Binder variants against Biofilm stress and motility protein A

The target is Biofilm stress and motility protein A from Enterobacterales.

Target sequence: MCRLLTLLFILLTAGCSQLETRPEPPPPPTSRAQEVTRAQSQSLSQSRLGTVSVSEHGSPDDAERAIAAKANAAGAAYYYIQLVSETVMPGLWYSSAILYGPLTTASPQQ

Starting minibinder sequence: GPNSEYFESVDDLVDAILQVILQYIKIIKEMAAKGEDKELIKEIIEIIIETLEEALKLLKNDPDADPDMEKSVKLMIPLLKIFLANQ

A model of the two together, with the target as the first chain:
């Protein structure tokens, strides 16, 4: 009983410190929208444009390609895929992504 | 400066709802495969359908909402009703 409560308390405190993610710079801009990692998306938080989603039949890659197409059509510089999940219907995939513009306060000298 | 209202856009709200719903659907499919708790499964699916119907109303009433989000929600509702009928 006491050991279980002690372990739960330790996990709660350790979990707080383990949620840190170090931001990373995004890749250099190109003429098309680029997928970024979660760490890179954190450096882009001030450039957030909104969220897009798709539902695509096929594979998770089909949903990711549709997200990329929407990001390009919107003129986004970057996108971060939050979710790729199969729905209740096998072979039908939902995906969502956050769109970003270019860094608003980035140093252009780099 | 302007208020930060990201979560308050209808698209952001519905996306957050869908992320939760899709996790519940994953769990429900596992429970159904084991033949567990059929009445609980039915009740949860009914709540999900009601939630999606409300989300659809929000999307239809927002001219700035992403049409593909509405399409996704419209697709999910009948599929869930069919799944419910088979439980």
């Amino acid at each position: 009983m006491c050991r279980l409560l002690t372990l739960l308390f330790i996990l709660l405190t350790a979990g707080c410190s383990q949620l840190e993610t170090r931001p990373e710079p995004p890749p250099p801009p190109t003429s098309r929208a680029q997928e970024v990692t979660r760490a890179q998306s954190q450096s882009l938080s001030q450039s957030r444009l909104g969220t897009v989603s798709v539902s695509e039949h096929g594979s998770p890659d089909d949903a990711e390609r549709a997200i990329a197409a929407k990001a390009n059509a919107a003129g986004a510089a970057y996108y971060y895929i939050q979710l790729v999940s199969e729905t209740v219907m096998p072979g039908l995939w939902y995906s969502s992504a956050i769109l970003y513009g270019p860094l608003t306060t980035a140093s252009p000298q780099q | 400066g302007p208020n930060s209202e990201y979560f308050e856009s209808v698209d952001d709200l519905v996306d957050a709802i869908l992320q939760v719903i899709l996790q519940y659907i994953k769990i429900i499919k596992e429970m159904a495969a084991k033949g567990e708790d059929k009445e609980l499964i039915k009740e949860i699916i009914e709540i999900i359908i009601e939630t999606l119907e409300e989300a659809l109303k929000l999307l239809k009433n927002d001219p700035d909402a992403d049409p593909d989000m509405e399409k996704s929600v419209k697709l999910m509702i009948p599929l869930l009703k069919i799944f419910l009928a088979n439980q």

All structures and binding outcomes here are computed predictions, and none has been checked by experiment.

The first mutant makes two edits to the starting binder, L18F and L80R, and its predicted binding is weaker. Binder L18 originally rests against target Y94, and binder L80 against target V88. The mutant has no reliable modelled pose, so its contacts are unknown. Either the larger ring or the charge beside a valine could be responsible. The starting design remains the incumbent, the best so far and the basis for the next edit.

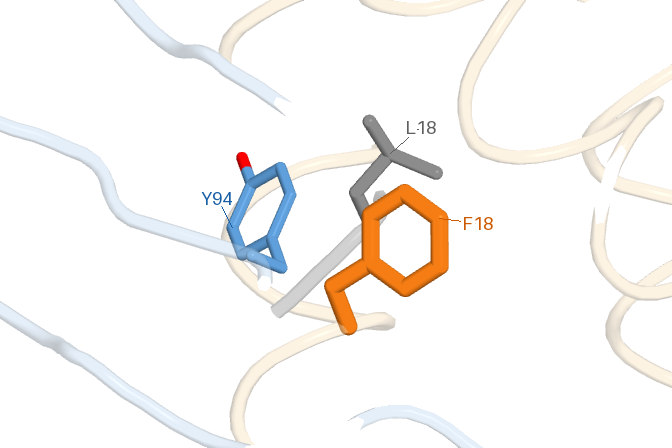
Binder edit L18F beside target Y94, with the old side chain in gray, the new one in orange and the target in blue. In every panel, a dashed line is a polar contact in that particular model; some don't hold up in repeat predictions, and the text doesn't count them.

After Q19N and L79V, the binder is predicted to bind more loosely. In the incumbent, binder Q19 lies against target L83, while binder L79 touches V88 and M89 in a target loop. Both edits shorten a side chain, so lost reach is plausible, but the mutant cannot be placed with confidence and neither edit can be singled out.

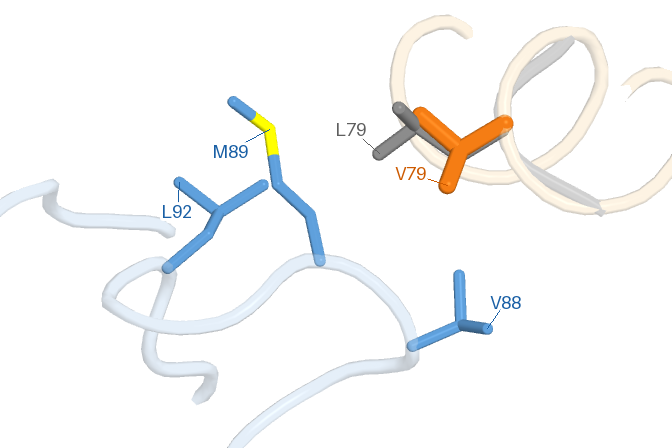
L79V near target V88, M89 and L92, with the mutant laid onto the earlier pose.

For M69I, the computed call is worse. Binder M69, in helix 3, only grazes target S53 and Y94, and the isoleucine mutant yields no dependable complex. Such light original contacts do not explain the drop.

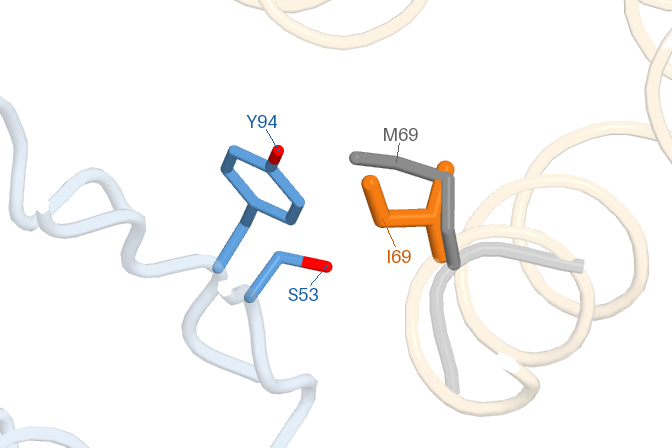
M69I near target S53 and Y94, with the mutant laid onto the earlier pose.

For binding to the target, K29T is predicted to be harmful. Binder K29, in helix 1, donates a hydrogen bond to the backbone of target T87. Threonine is probably too short to span that gap, although the mutant's placement is too uncertain to confirm it.

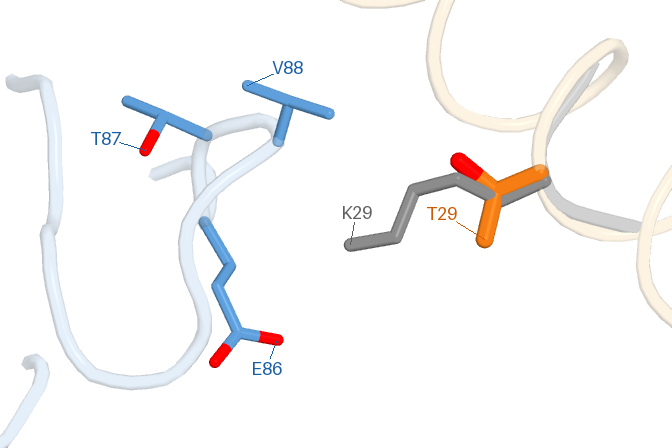
K29T near target E86, T87 and V88, with the mutant laid onto the earlier pose.

Predicted affinity with L18P is compromised. The edit removes the binder leucine that leans on target Y94, and no convincing pose emerges. Proline also lacks the backbone NH that a helix uses for hydrogen bonding, so it may distort helix 1.

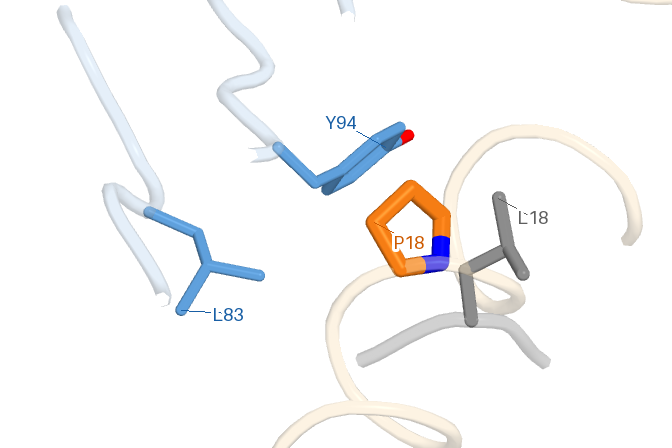
L18P near target L83 and Y94, with the mutant laid onto the earlier pose.

Modelled binding after I25V is about the same. Binder I25, in helix 1, sits against target V88, and valine keeps that contact. Both are branched and hydrophobic, and the missing carbon seems to matter little here. With no gain, the edit is not carried forward.

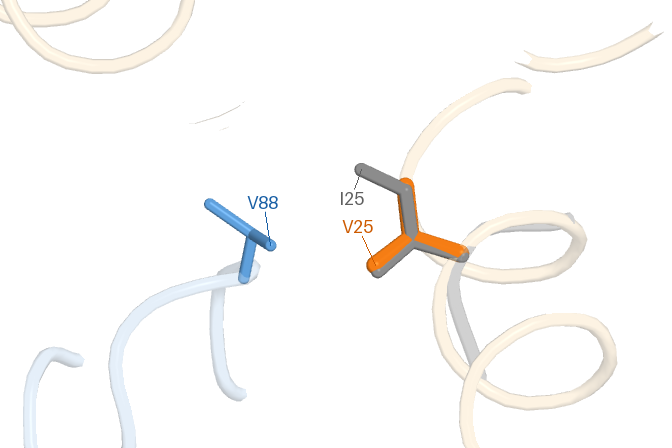
I25V beside target V88, with the old binder laid onto the new pose.

After D15W, the binder is expected to hold the target more loosely. Binder D15, in helix 1, touches T51 and hydrogen bonds to Q82, Y94 and S96 on the target's strands. The mutant has no trustworthy pose, but tryptophan is presumably too bulky for this spot.

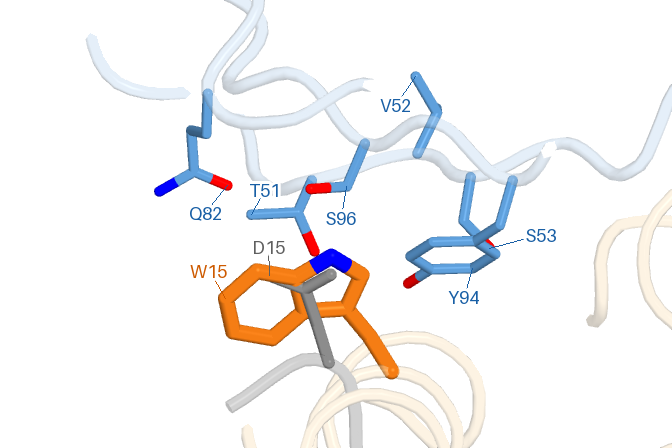
D15W among target T51, V52, S53, Q82, Y94 and S96.

For D15L, the computed call is better. Leucine gives up the aspartate's hydrogen bonds and settles against target Q82, L83 and S96. Elsewhere, binder I17 meets target I10, binder Q19 bonds to the backbone of target Q82, and binder K29 forms a salt bridge with target E86. Binder D12 loses its bond to target T51, binder D66 its salt bridge with target K70, and binder L79 its contact with target V88. The benefit may therefore come from a broader resettling of the interface. This mutant becomes the incumbent.

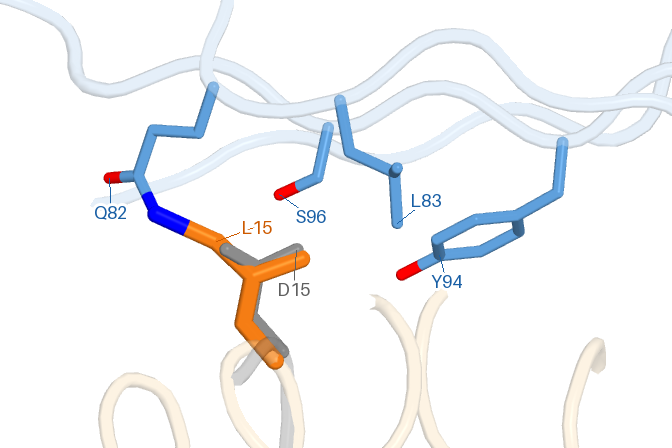
D15L among target Q82, L83, Y94 and S96, with the old binder laid onto the new pose.

For predicted binding, M69K is highly beneficial. Where methionine only brushes target S53, Y94 and S96, lysine hydrogen bonds to each. A long, flexible side chain ending in an amino group appears well suited to this cluster of hydroxyls. The gain comes even though binder L15 loses contact with target S96 and binder I17 with target I10. The incumbent now carries D15L and M69K.

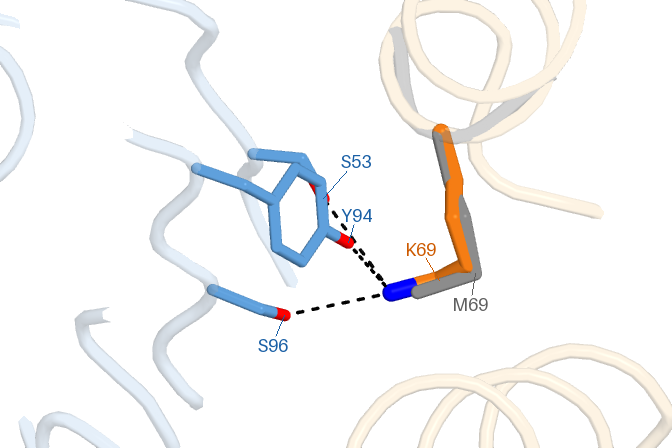
M69K among target S53, Y94 and S96.

With L15D and L80N together, predicted affinity is improved. The restored binder D15 again hydrogen bonds to target Q82, Y94 and S96, and binder N80 touches target V88 as the leucine does. Binder K69 now bonds to target S53 through its own backbone instead of its side chain, and binder D68 loses contact with that serine. Aspartate may be more useful with a lysine sharing the same polar patch, but neither edit is tested alone in this background. The new incumbent differs from the start by M69K and L80N.

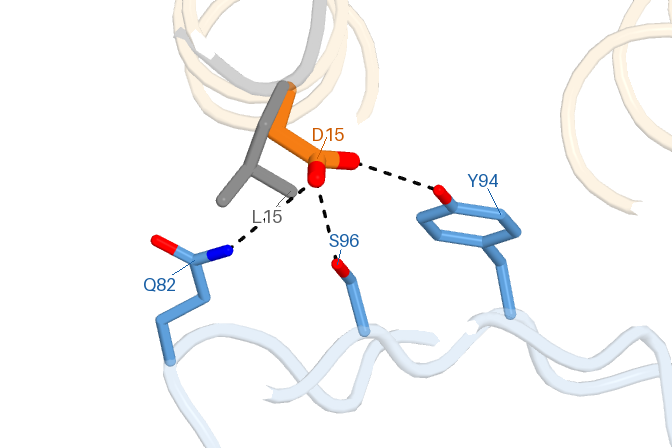
L15D among target Q82, Y94 and S96, with the old binder laid onto the new pose.

Binding after L22R is predicted to be weaker. Binder L22, in helix 1, lies across target S85 and Y94. Arginine keeps the S85 contact and bonds to the backbone of target V84, while binder Q19 gains a bond to the backbone of target Q82. The contact with target Y94 disappears, however, which suggests that covering this ring is worth more than the added hydrogen bonds.

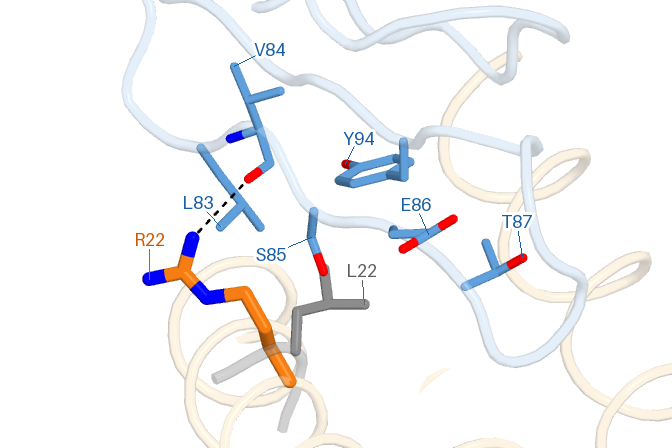
L22R among target L83, V84, S85, E86, T87 and Y94.

After Q19N alone, the binder is expected to bind as before. The shorter amide still rests on target L83, so the length of glutamine seems unnecessary in this background. The incumbent keeps Q19.

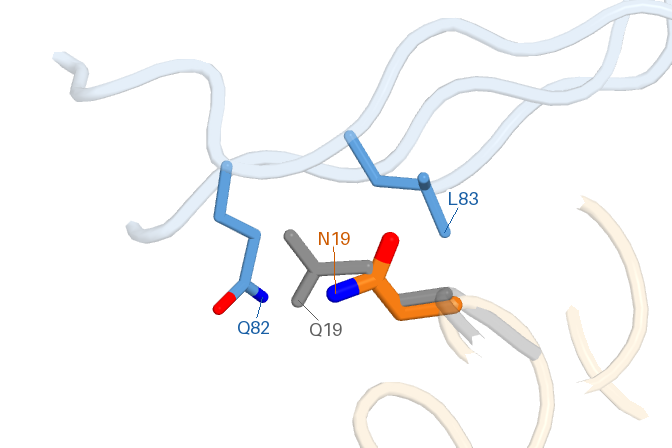
Q19N beside target Q82 and L83.

For E46K with L79S, the computed call is no real difference. Binder position 46, in helix 2, makes no lasting target contact with either charge. Binder L79 sits against target M89, whereas serine only skims V88 and M89, so that hydrophobic contact appears dispensable here. Neither edit is kept.

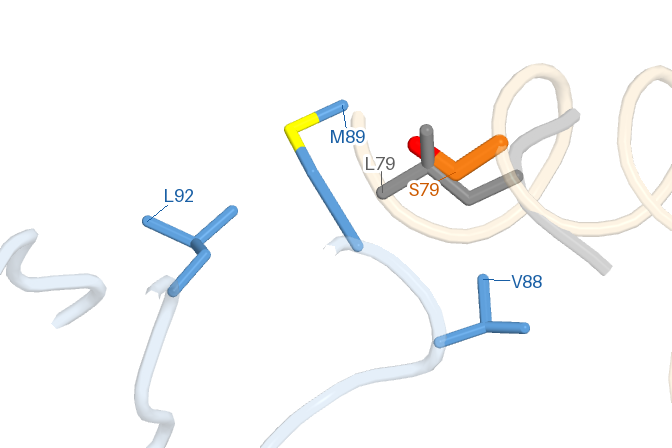
L79S near target V88, M89 and L92.

For binding to the target, D66A with N80E is modelled as harmful. Binder D66, in the loop before helix 3, hydrogen bonds to both the backbone and the side chain of target S53. Alanine makes neither bond and only grazes target T51, while binder E80 still touches target V88. Losing the grip on the serine is a likely cause, although a negative charge beside the valine could also contribute.

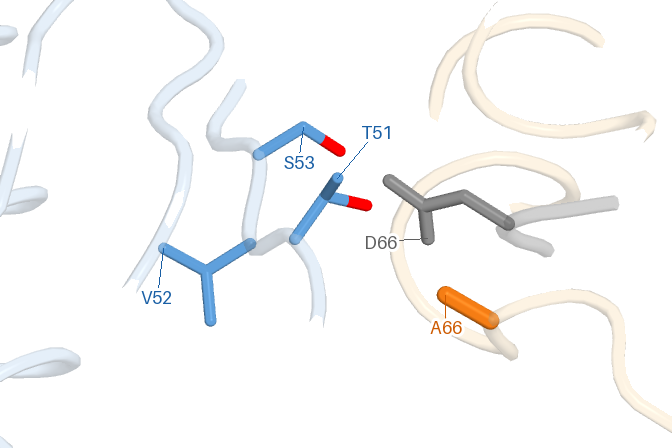
D66A near target T51, V52 and S53.

Predicted affinity with K69H is severely compromised. Histidine keeps the hydrogen bond to target Y94, but the backbone bond to target S53 goes, as do the bonds from binder D66 to that serine. New contacts from binder D12 to target T51 and from binder L22 to target T87 do not compensate. Lysine's reach and charge may help seat this whole stretch of the binder against the target strand.

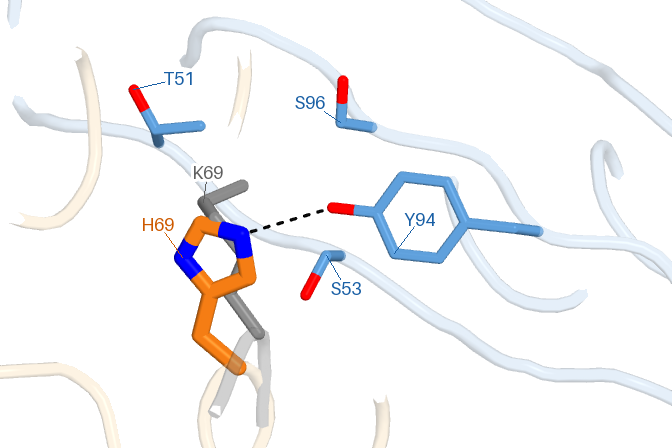
K69H among target T51, S53, Y94 and S96.

Computed binding after L18I and N80D is far weaker. In the incumbent, binder L18 meets target Y94 and binder N80 meets target V88, but the mutant has no credible bound arrangement. Isoleucine's branching may fit the ring poorly, or aspartate may be costly beside a hydrophobic residue, and the two cannot be separated here.

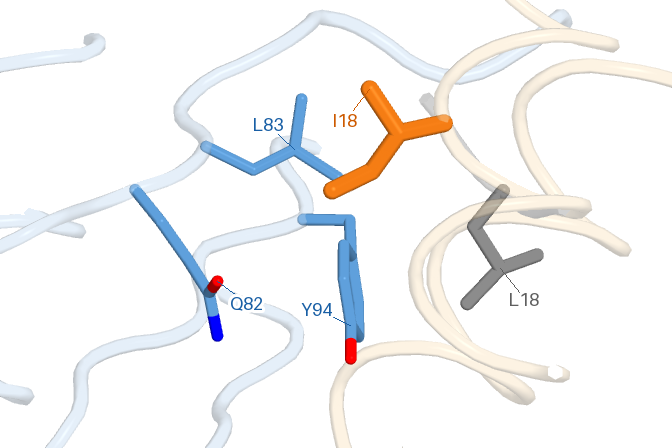
L18I near target Q82, L83 and Y94, with the mutant laid onto the earlier pose.

After D15T and N80I, the binder is predicted to bind much as before. Threonine keeps the hydrogen bond to target S96 and trades those to Q82 and Y94 for packing against Q82 and L83. Binder I80 still touches target V88. Contacts also appear from binder D11, D12 and D66 to target T51, Q82 and V52, respectively. The gains and losses seem to balance, and the incumbent stays.

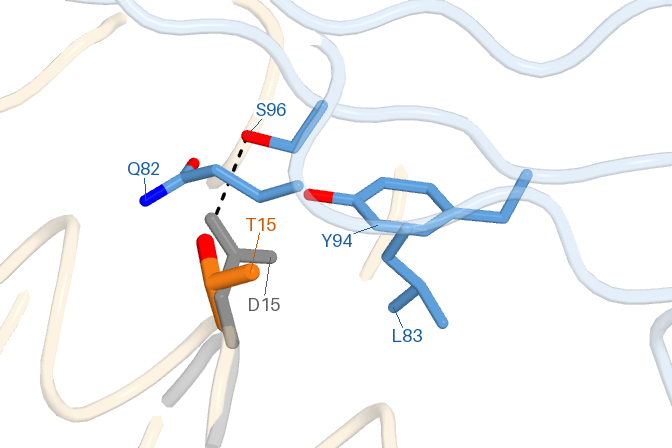
D15T among target Q82, L83, Y94 and S96.

For I25W with E54F, the computed call is far worse. Binder W25 touches target T87 as well as V88, but binder L22 loses its contact with target Y94. The large ring may wedge helix 1 away from the tyrosine. Binder position 54, in helix 2, has no stable target contact before or after, though an effect on the binder's own fold cannot be excluded.

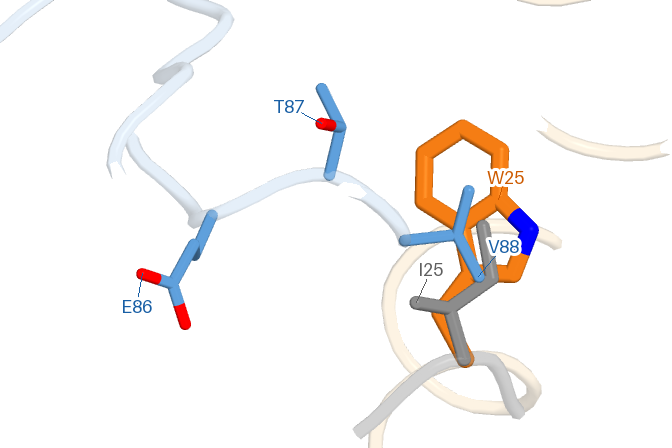
I25W beside target E86, T87 and V88.

The best design overall is the incumbent carrying M69K and L80N, with aspartate at position 15 as in the start. It is predicted to bind far better than the starting design, and its interface is modelled with confidence.

Final sequence: GPNSEYFESVDDLVDAILQVILQYIKIIKEMAAKGEDKELIKEIIEIIIETLEEALKLLKNDPDADPDKEKSVKLMIPLNKIFLANQ

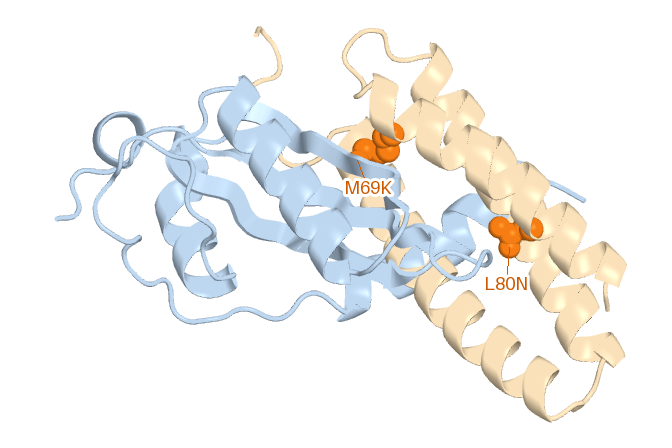
The final complex, with the target in pale blue, the binder in pale orange and the side chains that differ from the start as orange spheres.

The predictions favor a binder that hydrogen bonds to the target's strands around S53, Y94 and S96 while covering the Y94 ring with hydrophobic side chains. The clearest preference is lysine at binder position 69, where methionine, isoleucine and histidine all do less well. Aspartate at 66 appears to support it by holding target S53. Binder position 15 accepts aspartate, leucine or threonine, depending on the accompanying residues. Leucines at binder 18 and 22 are worth keeping against target Y94, as is lysine at 29 for reaching target E86 and T87.

Around target L83, V88 and M89, the predictions are more permissive. Binder position 19 takes either amide, 25 takes isoleucine or valine, 79 tolerates serine in the final background, and 80 appears to accept several uncharged side chains. The predictions disfavor tryptophan at binder 15, proline at 18, arginine at 22 and threonine at 29. Tryptophan at 25 and a charge at 80 also look best avoided, although that evidence comes only from paired edits.